The target is peroxynitrite isomerase from Actinomycetota.

Target sequence: MPVSLHEACQPLALLLGEWHGSGRGQYPGLTEFEYREQVTFSHVGKPFLTYSQKTQNVFDSQPLHSEQGFLRIIDDKKLEMVVAQPTGIVEVHDGFYASNPESCLINLHATQVSGTATAKPVEQVQRLLRIADNVLTYNVSMAAGGEPIQQHLEASLERVPSS

Starting binder, an 80-residue minibinder: NKKGLTKEEKKKEKLKESFSRFILNLLQMVKRYAKDKEQLKKYAKGYIKKNGVEEFFDEEEKEILQKAFDETVEEFAKEQ

Co-folded model of the target and the binder:
């Protein structure tokens, strides 16, 4: 029998599962680019969700980026999240959430962005994620390389039906 | 304050802090495009509306959001 979803996570049950879609990115010094994306939220019956994400080039499906993390439900409306990236970056977020039966909103802002000795520095990250009509959309804003915080990524993903 | 806060009052205080950080981040992001304080407020409120943020909160929580917005804008403007 599958483990039951922790009571604290019930307001965010809409996140659970696999999401496939596409996004685009922009940033000073980069040519605008598009990507395919898969996002998975899962759980083990504790007051957190697991998060994983990967992207590929839209034309040849070569891997581009991935990240993994844990979304912690702290109180009614309050979240924390940690994210780790293969680029050597880790993000520590505080944020809030709200939900309705068929929709939810999550806002996260990094209180700390750290990296390994060789990682290219990232100074700030903010993430806004919404679910409505079985579509997950997100916006990521970033400050890096001396640039002020500004929109970096946006995506739209559809829920993958369970088998 | 330090004593006398109920569990419910502590939750509202934490929510206000989260809203304030959200608002601060928005102001930092839009300040490049705003020529004065009124444009700053307009662009930040536009982001909130575009993303349907208020629709997720009850009337009391919306008042908390409005208070966090007003206070953060004033503090941000003083530091500019």
């Amino acid at each position: 029998m599958p483990v039951s979803l922790h009571e604290a996570c019930q307001p965010l049950a809409l996140l659970l599962g696999e999401w496939h879609g596409s996004g685009r990115g922009q940033y000073p010094g980069l040519t605008e680019f598009e990507y395919r994306e898969q996002v998975t939220f899962s759980h083990v019956g504790k007051p957190f969700l697991t998060y994983s994400q990967k992207t590929q080039n839209v034309f040849d499906s070569q891997p581009l980026h991935s990240e993994q993390g844990f979304l912690r439900i702290i109180d009614d409306k309050k979240l924390e999240m940690v994210v780790a990236q293969p680029t050597g970056i880790v993000e520590v977020h505080d944020g809030f959430y709200a939900s309705n039966p068929e929709s939810c909103l999550i806002n996260l802002h990094a209180t700390q962005v750290s990296g390994t000795a060789t990682a290219k520095p990232v100074e700030q990250v903010q993430r806004l994620l919404r679910i409505a009509d079985n579509v997950l959309t997100y916006n990521v804003s970033m400050a890096a390389g001396g640039e002020p915080i500004q929109q970096h990524l946006e995506a739209s993903l559809e829920r993958v039906p369970s088998s | 304050n330090k004593k006398g806060l109920t569990k419910e009052e502590k939750k509202k205080e934490k929510l206000k802090e989260s809203f304030s950080r959200f608002i601060l981040n928005l102001l930092q992001m839009v300040k490049r495009y705003a020529k004065d304080k009124e444009q700053l407020k307009k662009y930040a409120k536009g982001y909130i509306k575009k993303n349907g943020v208020e629709e997720f909160f009850d009337e009391e929580e919306k008042e908390i959001l409005q208070k966090a917005f007003d206070e953060t804008v004033e503090e941000f403007a003083k530091e500019q």

Every structure and binding effect here is a computed prediction, and none has been measured.

## Trial 1: F22 and V53

The binder gets F22→Y and V53→Q. F22, on helix 1, packs against target F96 and N107, while V53, in the loop after helix 2, rests on target L105. Per the model, the pair probably impairs recognition severely, so the starting design stays.

Y22 keeps N107 but loses F96, and Q53 still meets L105. Both substitutions add polarity at largely hydrophobic contacts, so either could be responsible.

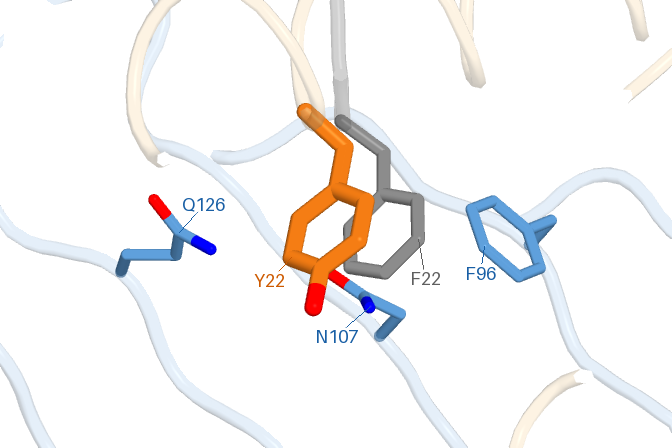
F22→Y near target F96, N107 and Q126, with the old side chain gray, the new one orange and target residues blue. In every panel, a dashed line is a polar contact in that particular model; the description keeps to bonds found in a majority of the models.

## Trial 2: K14 and F22

F22→Y is now paired with K14→L, replacing a helix 1 lysine that forms a salt bridge with target D75. Against the best design so far, this variant roughly ties on predicted affinity and is not kept.

L14 packs on target K78, Y22 holds both F96 and N107, and binder Y47 loses target L128. Tyrosine seems tolerable at 22, which shifts suspicion for trial 1 toward V53→Q.

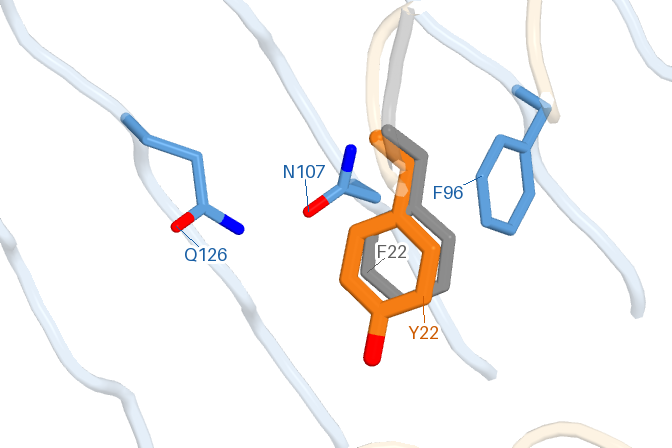
F22→Y beside target F96, N107 and Q126.

## Trial 3: F19 and F56

The binder is changed by F19→K and F56→L. F19, on helix 1, packs on target F96, and loop residue F56 covers target A98, S103, C104 and L105. What follows for predicted binding is a large impairment.

The variant cannot be placed reliably on the target, so its contacts are unknown. Putting a charge beside F96 while shrinking a broad aromatic contact plausibly undermines the hydrophobic center of the interface.

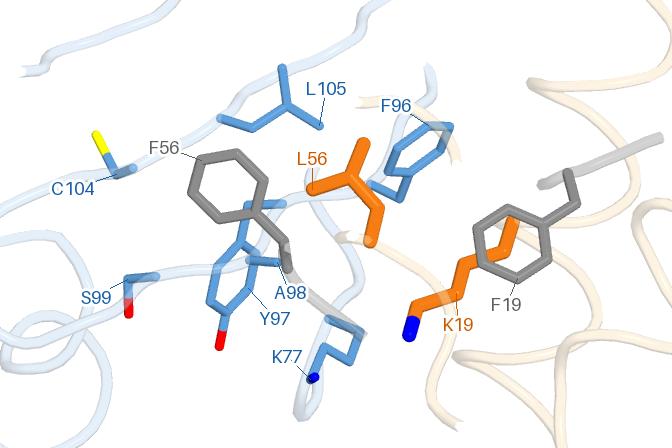
F56→L and F19→K laid onto the earlier design's pose, near target F96, A98, C104 and L105.

## Trial 4: V53 and E55

Two loop charges change with V53→E and E55→K. V53 sits on target L105, whereas E55 only grazes target N100. The model suggests that recognition suffers badly.

Both new residues keep the same neighbors. A carboxylate is costly to strip of water and gains little from a leucine, so E53 is the likelier culprit, though it is not tested alone.

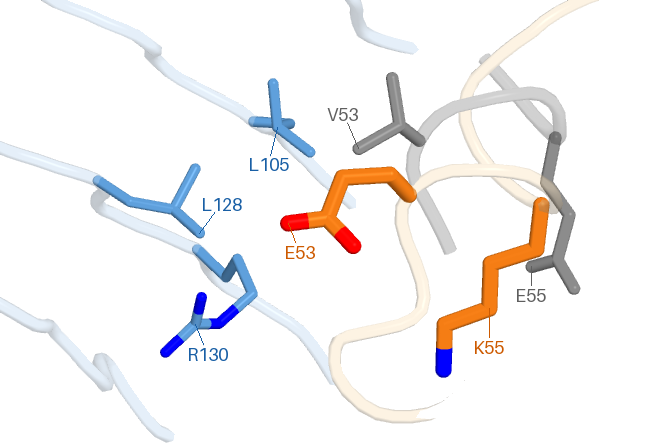
V53→E and E55→K, with target L105, L128 and R130.

## Trial 5: N51 and V53

N51→H accompanies V53→Q. N51, at the end of helix 2, packs on target L128 and makes a backbone hydrogen bond with target R130, close to where V53 meets L105. Against the best design so far, the variant loses on predicted affinity.

H51 only brushes target L105, R130 and N139, and Q53 barely reaches L105 and R130. This stretch seems to loosen, and a new salt bridge from binder R21 to target D94 does not make up for it.

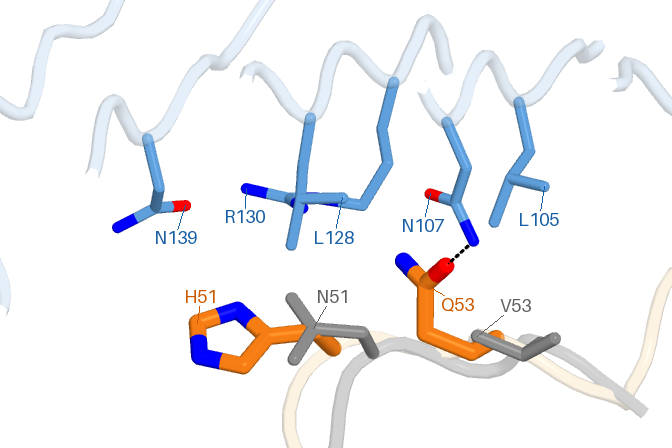
N51→H and V53→Q near target L105, L128, R130 and N139.

## Trial 6: F19 and N51

The substitutions are F19→Y, on the ring touching target F96, and N51→Q, which lengthens the amide beside target L128 and R130. What follows is a predicted gain in binding, and both are carried forward.

Y19 stays on F96. Q51 preserves the old contacts and adds a side-chain hydrogen bond to R130, probably through its longer reach. Binder F56 gives up target A98 but gains R130 and a backbone hydrogen bond to N100, while binder K11 settles against target D76. Neither substitution can be credited alone.

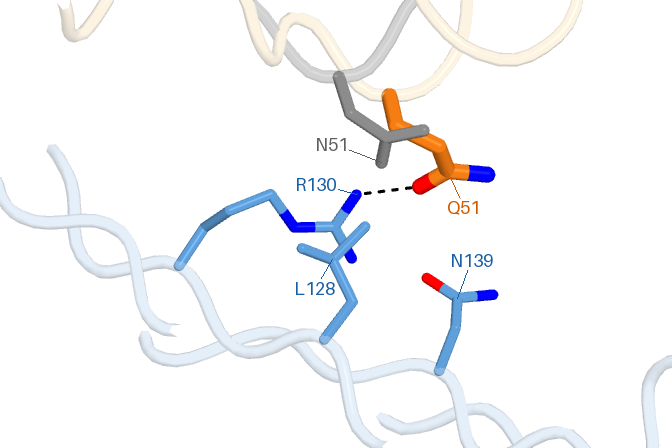
N51→Q with target L128, R130 and N139.

## Trial 7: K11, M29 and Y47

This trial combines K11→A, M29→W and Y47→T. On helix 1, K11 forms a salt bridge with target D76 and M29 packs on target I149 and Q150. Y47, on helix 2, skims target L128, N139 and Q151. Per the model, the set probably impairs recognition.

A11 hardly reaches the target, T47 has no lasting contact, and W29 trades I149 for Q151. Binder Q51 also loses a hydrogen bond to R130. Several small losses may be adding up.

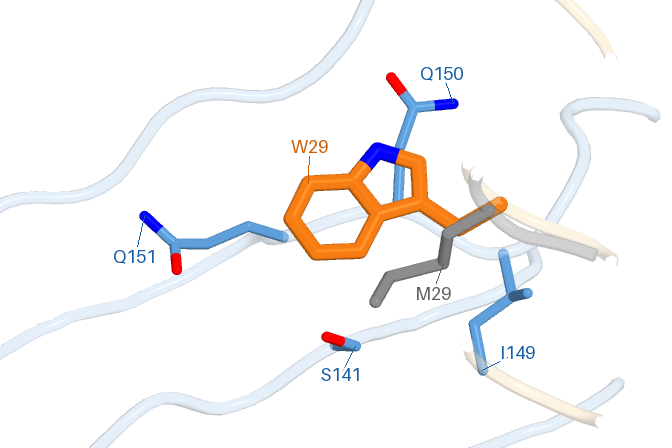
M29→W near target S141, I149, Q150 and Q151.

## Trial 8: K11, Q51 and E61

K11→Y, Q51→L and E61→Y replace residues that interact with target D76, R130 and K77, respectively, the last through a salt bridge from helix 3. Predicted affinity about ties with the best design so far, which stays.

Y11 packs on D76 and K77, Y61 only grazes K77, and L51 retains target L128 and the backbone bond to R130. Binder Y47 gains a hydrogen bond to target Q151. New contacts may offset the two lost salt bridges and Q51's side-chain bond, none of which looks indispensable.

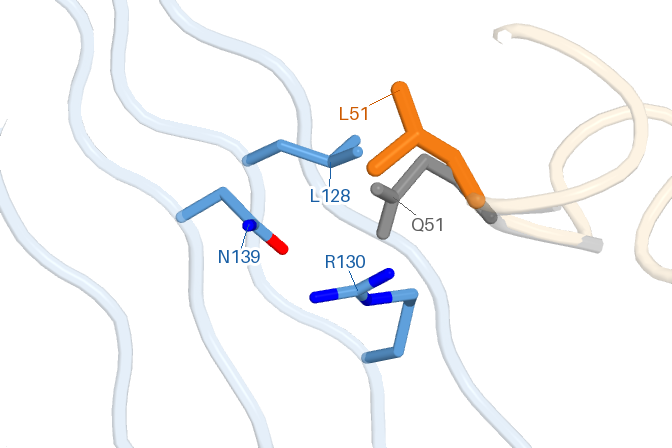
Q51→L beside target L128, R130 and N139.

## Trial 9: S18 and R21

Helix 1 is changed by S18→T and R21→K, where S18 lies against target F96 and R21 against target H109. The predicted result is weaker binding.

T18 touches target G95 as well as F96, K21 stays on H109, and binder F56 loses its backbone bond to target N100. Threonine's branch may crowd a close approach to the target strand, but the contacts give no firm explanation.

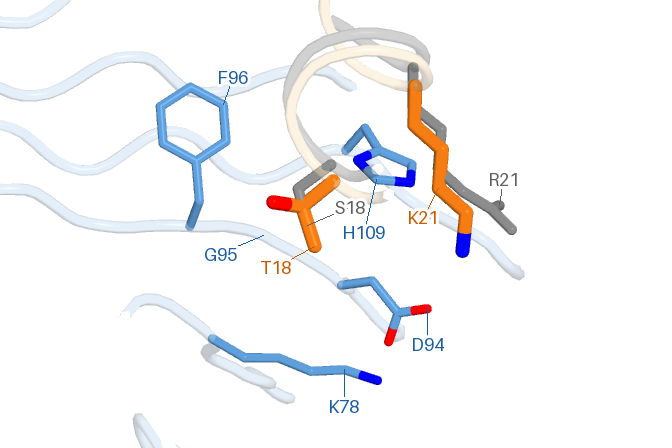
S18→T and R21→K with target G95, F96 and H109.

## Trial 10: K10 and K14

K10→R and K14→N lie a turn apart on helix 1. K10 has no stable target contact, and K14 pairs with target D75. Per the model, they probably enhance recognition, and both join the best design so far.

R10 takes over the D75 salt bridge. N14 hydrogen-bonds to D75 and the backbone of target D76, and packs on K78. Binder L15 also gains target K77, and binder S18 bonds to the backbone of target G95. The pair seems to divide the work, with arginine supplying charge and the short amide fitting close to the loop.

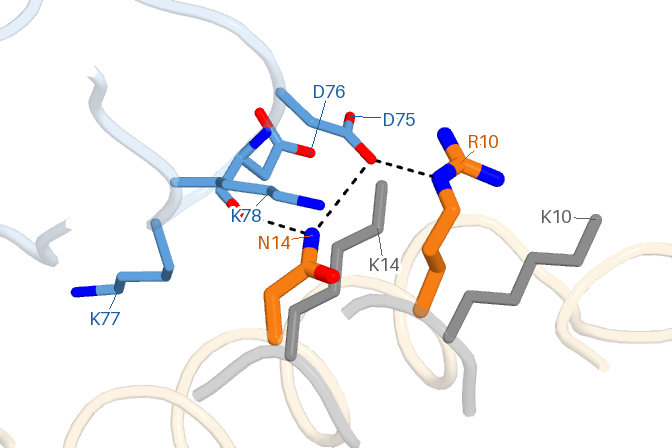
K14→N and K10→R at target D75, D76, K77 and K78.

## Trial 11: R10, K11 and Q51

The substitutions are R10→Y, K11→Y and Q51→D. R10 pairs with target D75, K11 lies on target D76 and K77, and Q51 engages target L128 and R130. Against the best design so far, the variant loses heavily on predicted affinity.

The binder shifts position. Both tyrosines barely reach the target, and binder N14 loses its bonds to D75 and D76. D51 forms a salt bridge with R130 but gives up L128 and the backbone bond. That attractive charge pair apparently cannot repay losses at both sites.

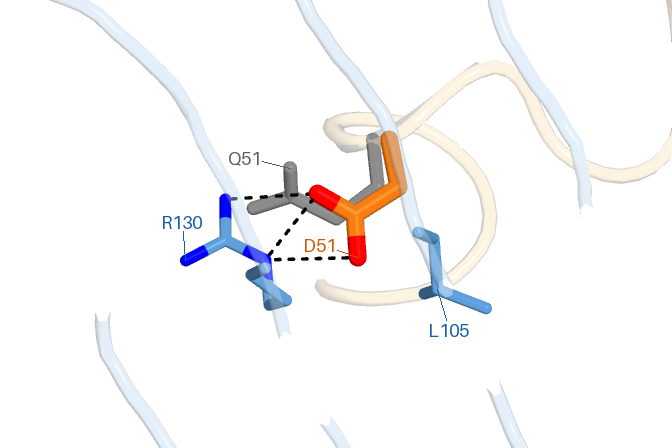
Q51→D with target L105 and R130, the old binder laid onto the new pose.

## Trial 12: N14, N25 and E61

The binder is changed by N14→H, N25→H and E61→W. N14 bonds to target D75 and D76, N25 on helix 1 lightly touches target H109, Q124, Q126 and I149, and E61 pairs with target K77. What follows for predicted binding is impairment.

The pose moves again. H25 hydrogen-bonds to target N107 and S141, and H14 to the backbone of target K77 and G95. However, W61 finds no steady partner and binder R10 loses D75. The larger rings may gain their contacts by displacing better ones.

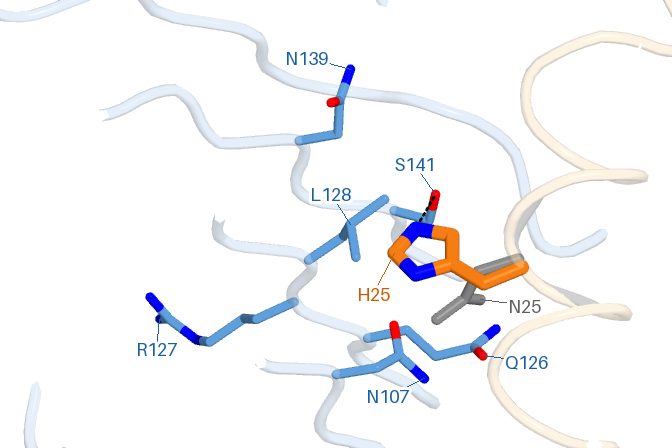
N25→H near target N107, Q126, L128 and S141, the old binder laid onto the new pose.

## Trial 13: K7 and R21

K7→E reverses a helix 1 charge just within reach of target D76, and R21→K alters the side chain on target H109. The model indicates that recognition probably weakens.

K21 keeps H109 and adds a salt bridge to target D94, but E7 puts negative charge near D76. Binder L15 loses target K77, and binder Q51 loses its backbone bond to R130. Repulsion is a plausible cause, although R21→K has now appeared in two weaker variants.

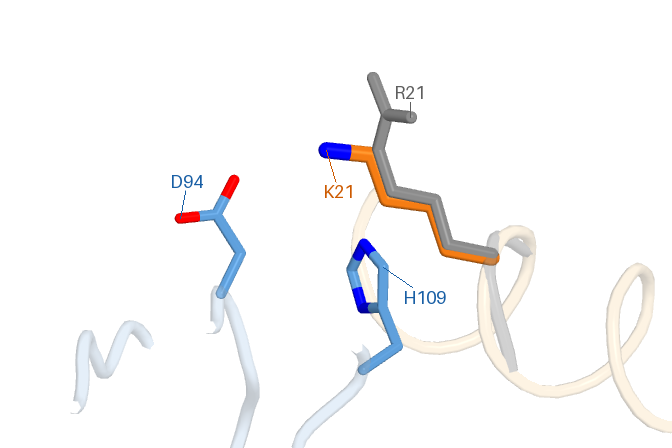
R21→K with target D94 and H109.

## Trial 14: L15, Q28 and R32

Helix 1 receives L15→I, Q28→M and R32→L. L15 packs on target K77 and F96, Q28 grazes target I149, and R32 rests on target P148. This variant trails the best design so far on predicted affinity.

M28 and L32 keep the same neighbors, but I15 loses F96. The bonds from binder S18 to target G95 and from binder Q51's backbone to target R130 also disappear. Isoleucine's branching close to the backbone may suit this spot less well than leucine's shape.

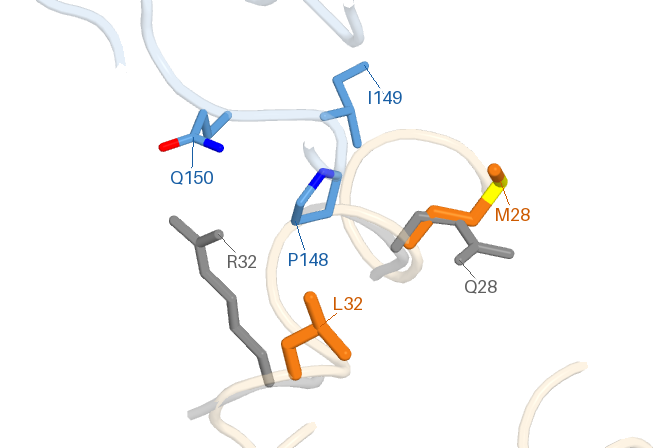
R32→L and Q28→M near target P148, I149 and Q150.

## Trial 15: K11, S18 and D70

The binder is changed by K11→R, S18→G and D70→E. K11 packs on target D76 and K77, S18 touches target F96 and bonds to G95's backbone, and D70 on helix 3 has no steady target contact. Predicted binding improves, and all three are kept.

R11 holds the same neighbors despite sharing K77's positive charge. G18 barely meets F96, E70 still has no target partner, and binder N14 gains packing on K77. Glycine might let the helix sit closer, but the contacts do not clearly explain the gain.

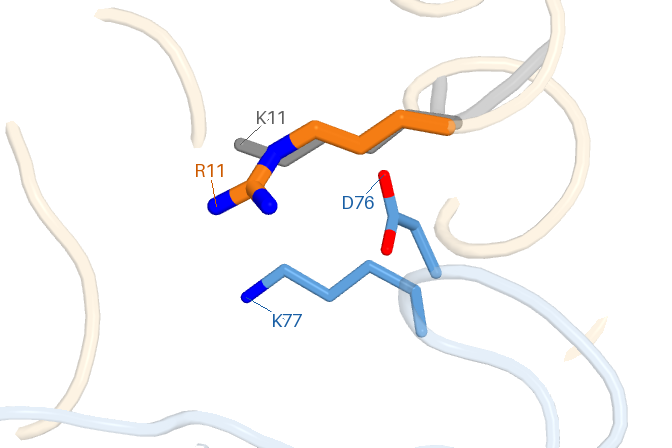
K11→R beside target D76 and K77.

## Trial 16: R21 and R32

R21→P and R32→W replace the helix 1 arginines that pack on target H109 and skim target P148 and Q150, respectively. Per the model, recognition probably stays about the same, and the pair is not adopted.

P21 keeps H109, W32 packs on P148, and binder N25 gains packing on target Q126 and I149. Neither arginine seems essential, though the added packing may mask a cost from proline, which usually strains a helix.

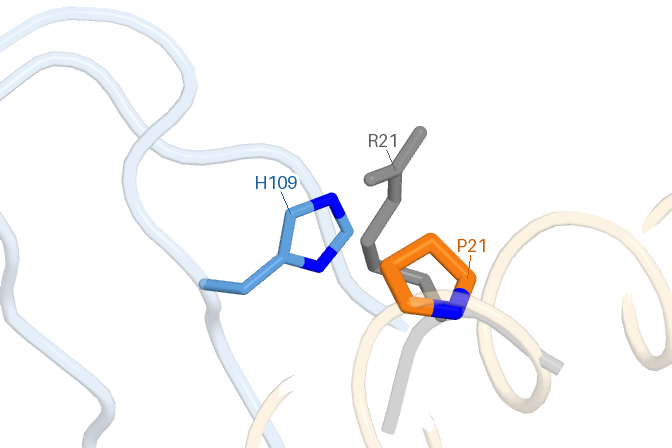
R21→P against target H109.

## The resulting design

The best design overall comes from trial 15 and carries K10→R, K11→R, K14→N, S18→G, F19→Y, N51→Q and D70→E. It is predicted to bind far better than the start, with a confidently modelled interface.

Final binder: NKKGLTKEERRKENLKEGYSRFILNLLQMVKRYAKDKEQLKKYAKGYIKKQGVEEFFDEEEKEILQKAFEETVEEFAKEQ

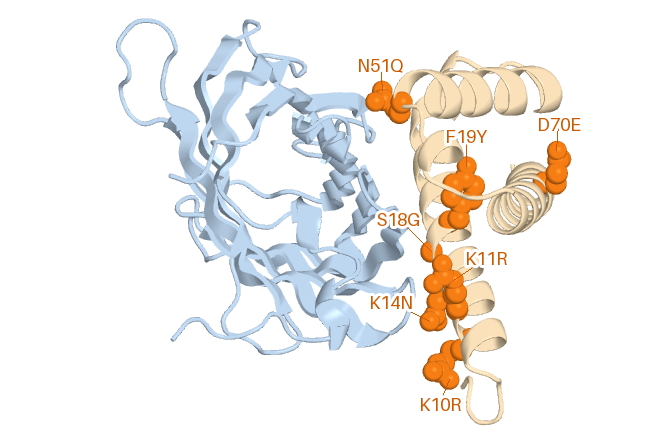
The final complex, with the target pale blue, the binder pale orange and side chains that differ from the start as orange spheres.

The predictions favor a hydrophobic center, with binder L15, Y19, F22 and F57 around target F96, and binder V53 and F56 on target L105. Aromatic rings at 19, 22 and 56, a small nonpolar residue at 53 and very little bulk at 18 look preferable. Binder M29 extends the packing to target I149 and Q150.

At the edges, the predictions favor binder R10 and N14 engaging target D75 and D76, with a long side chain at 11. Position 51 does best when it keeps both its packing on target L128 and its backbone bond to R130, as glutamine does. Positions 21, 32 and 61 each accept a very different side chain in at least one combination.

The changes to avoid, all inferred from combined substitutions, are polar residues at 53, a charge at 19 together with a smaller residue at 56, negative charge near target D76, and new contacts that pull the binder away from target D75.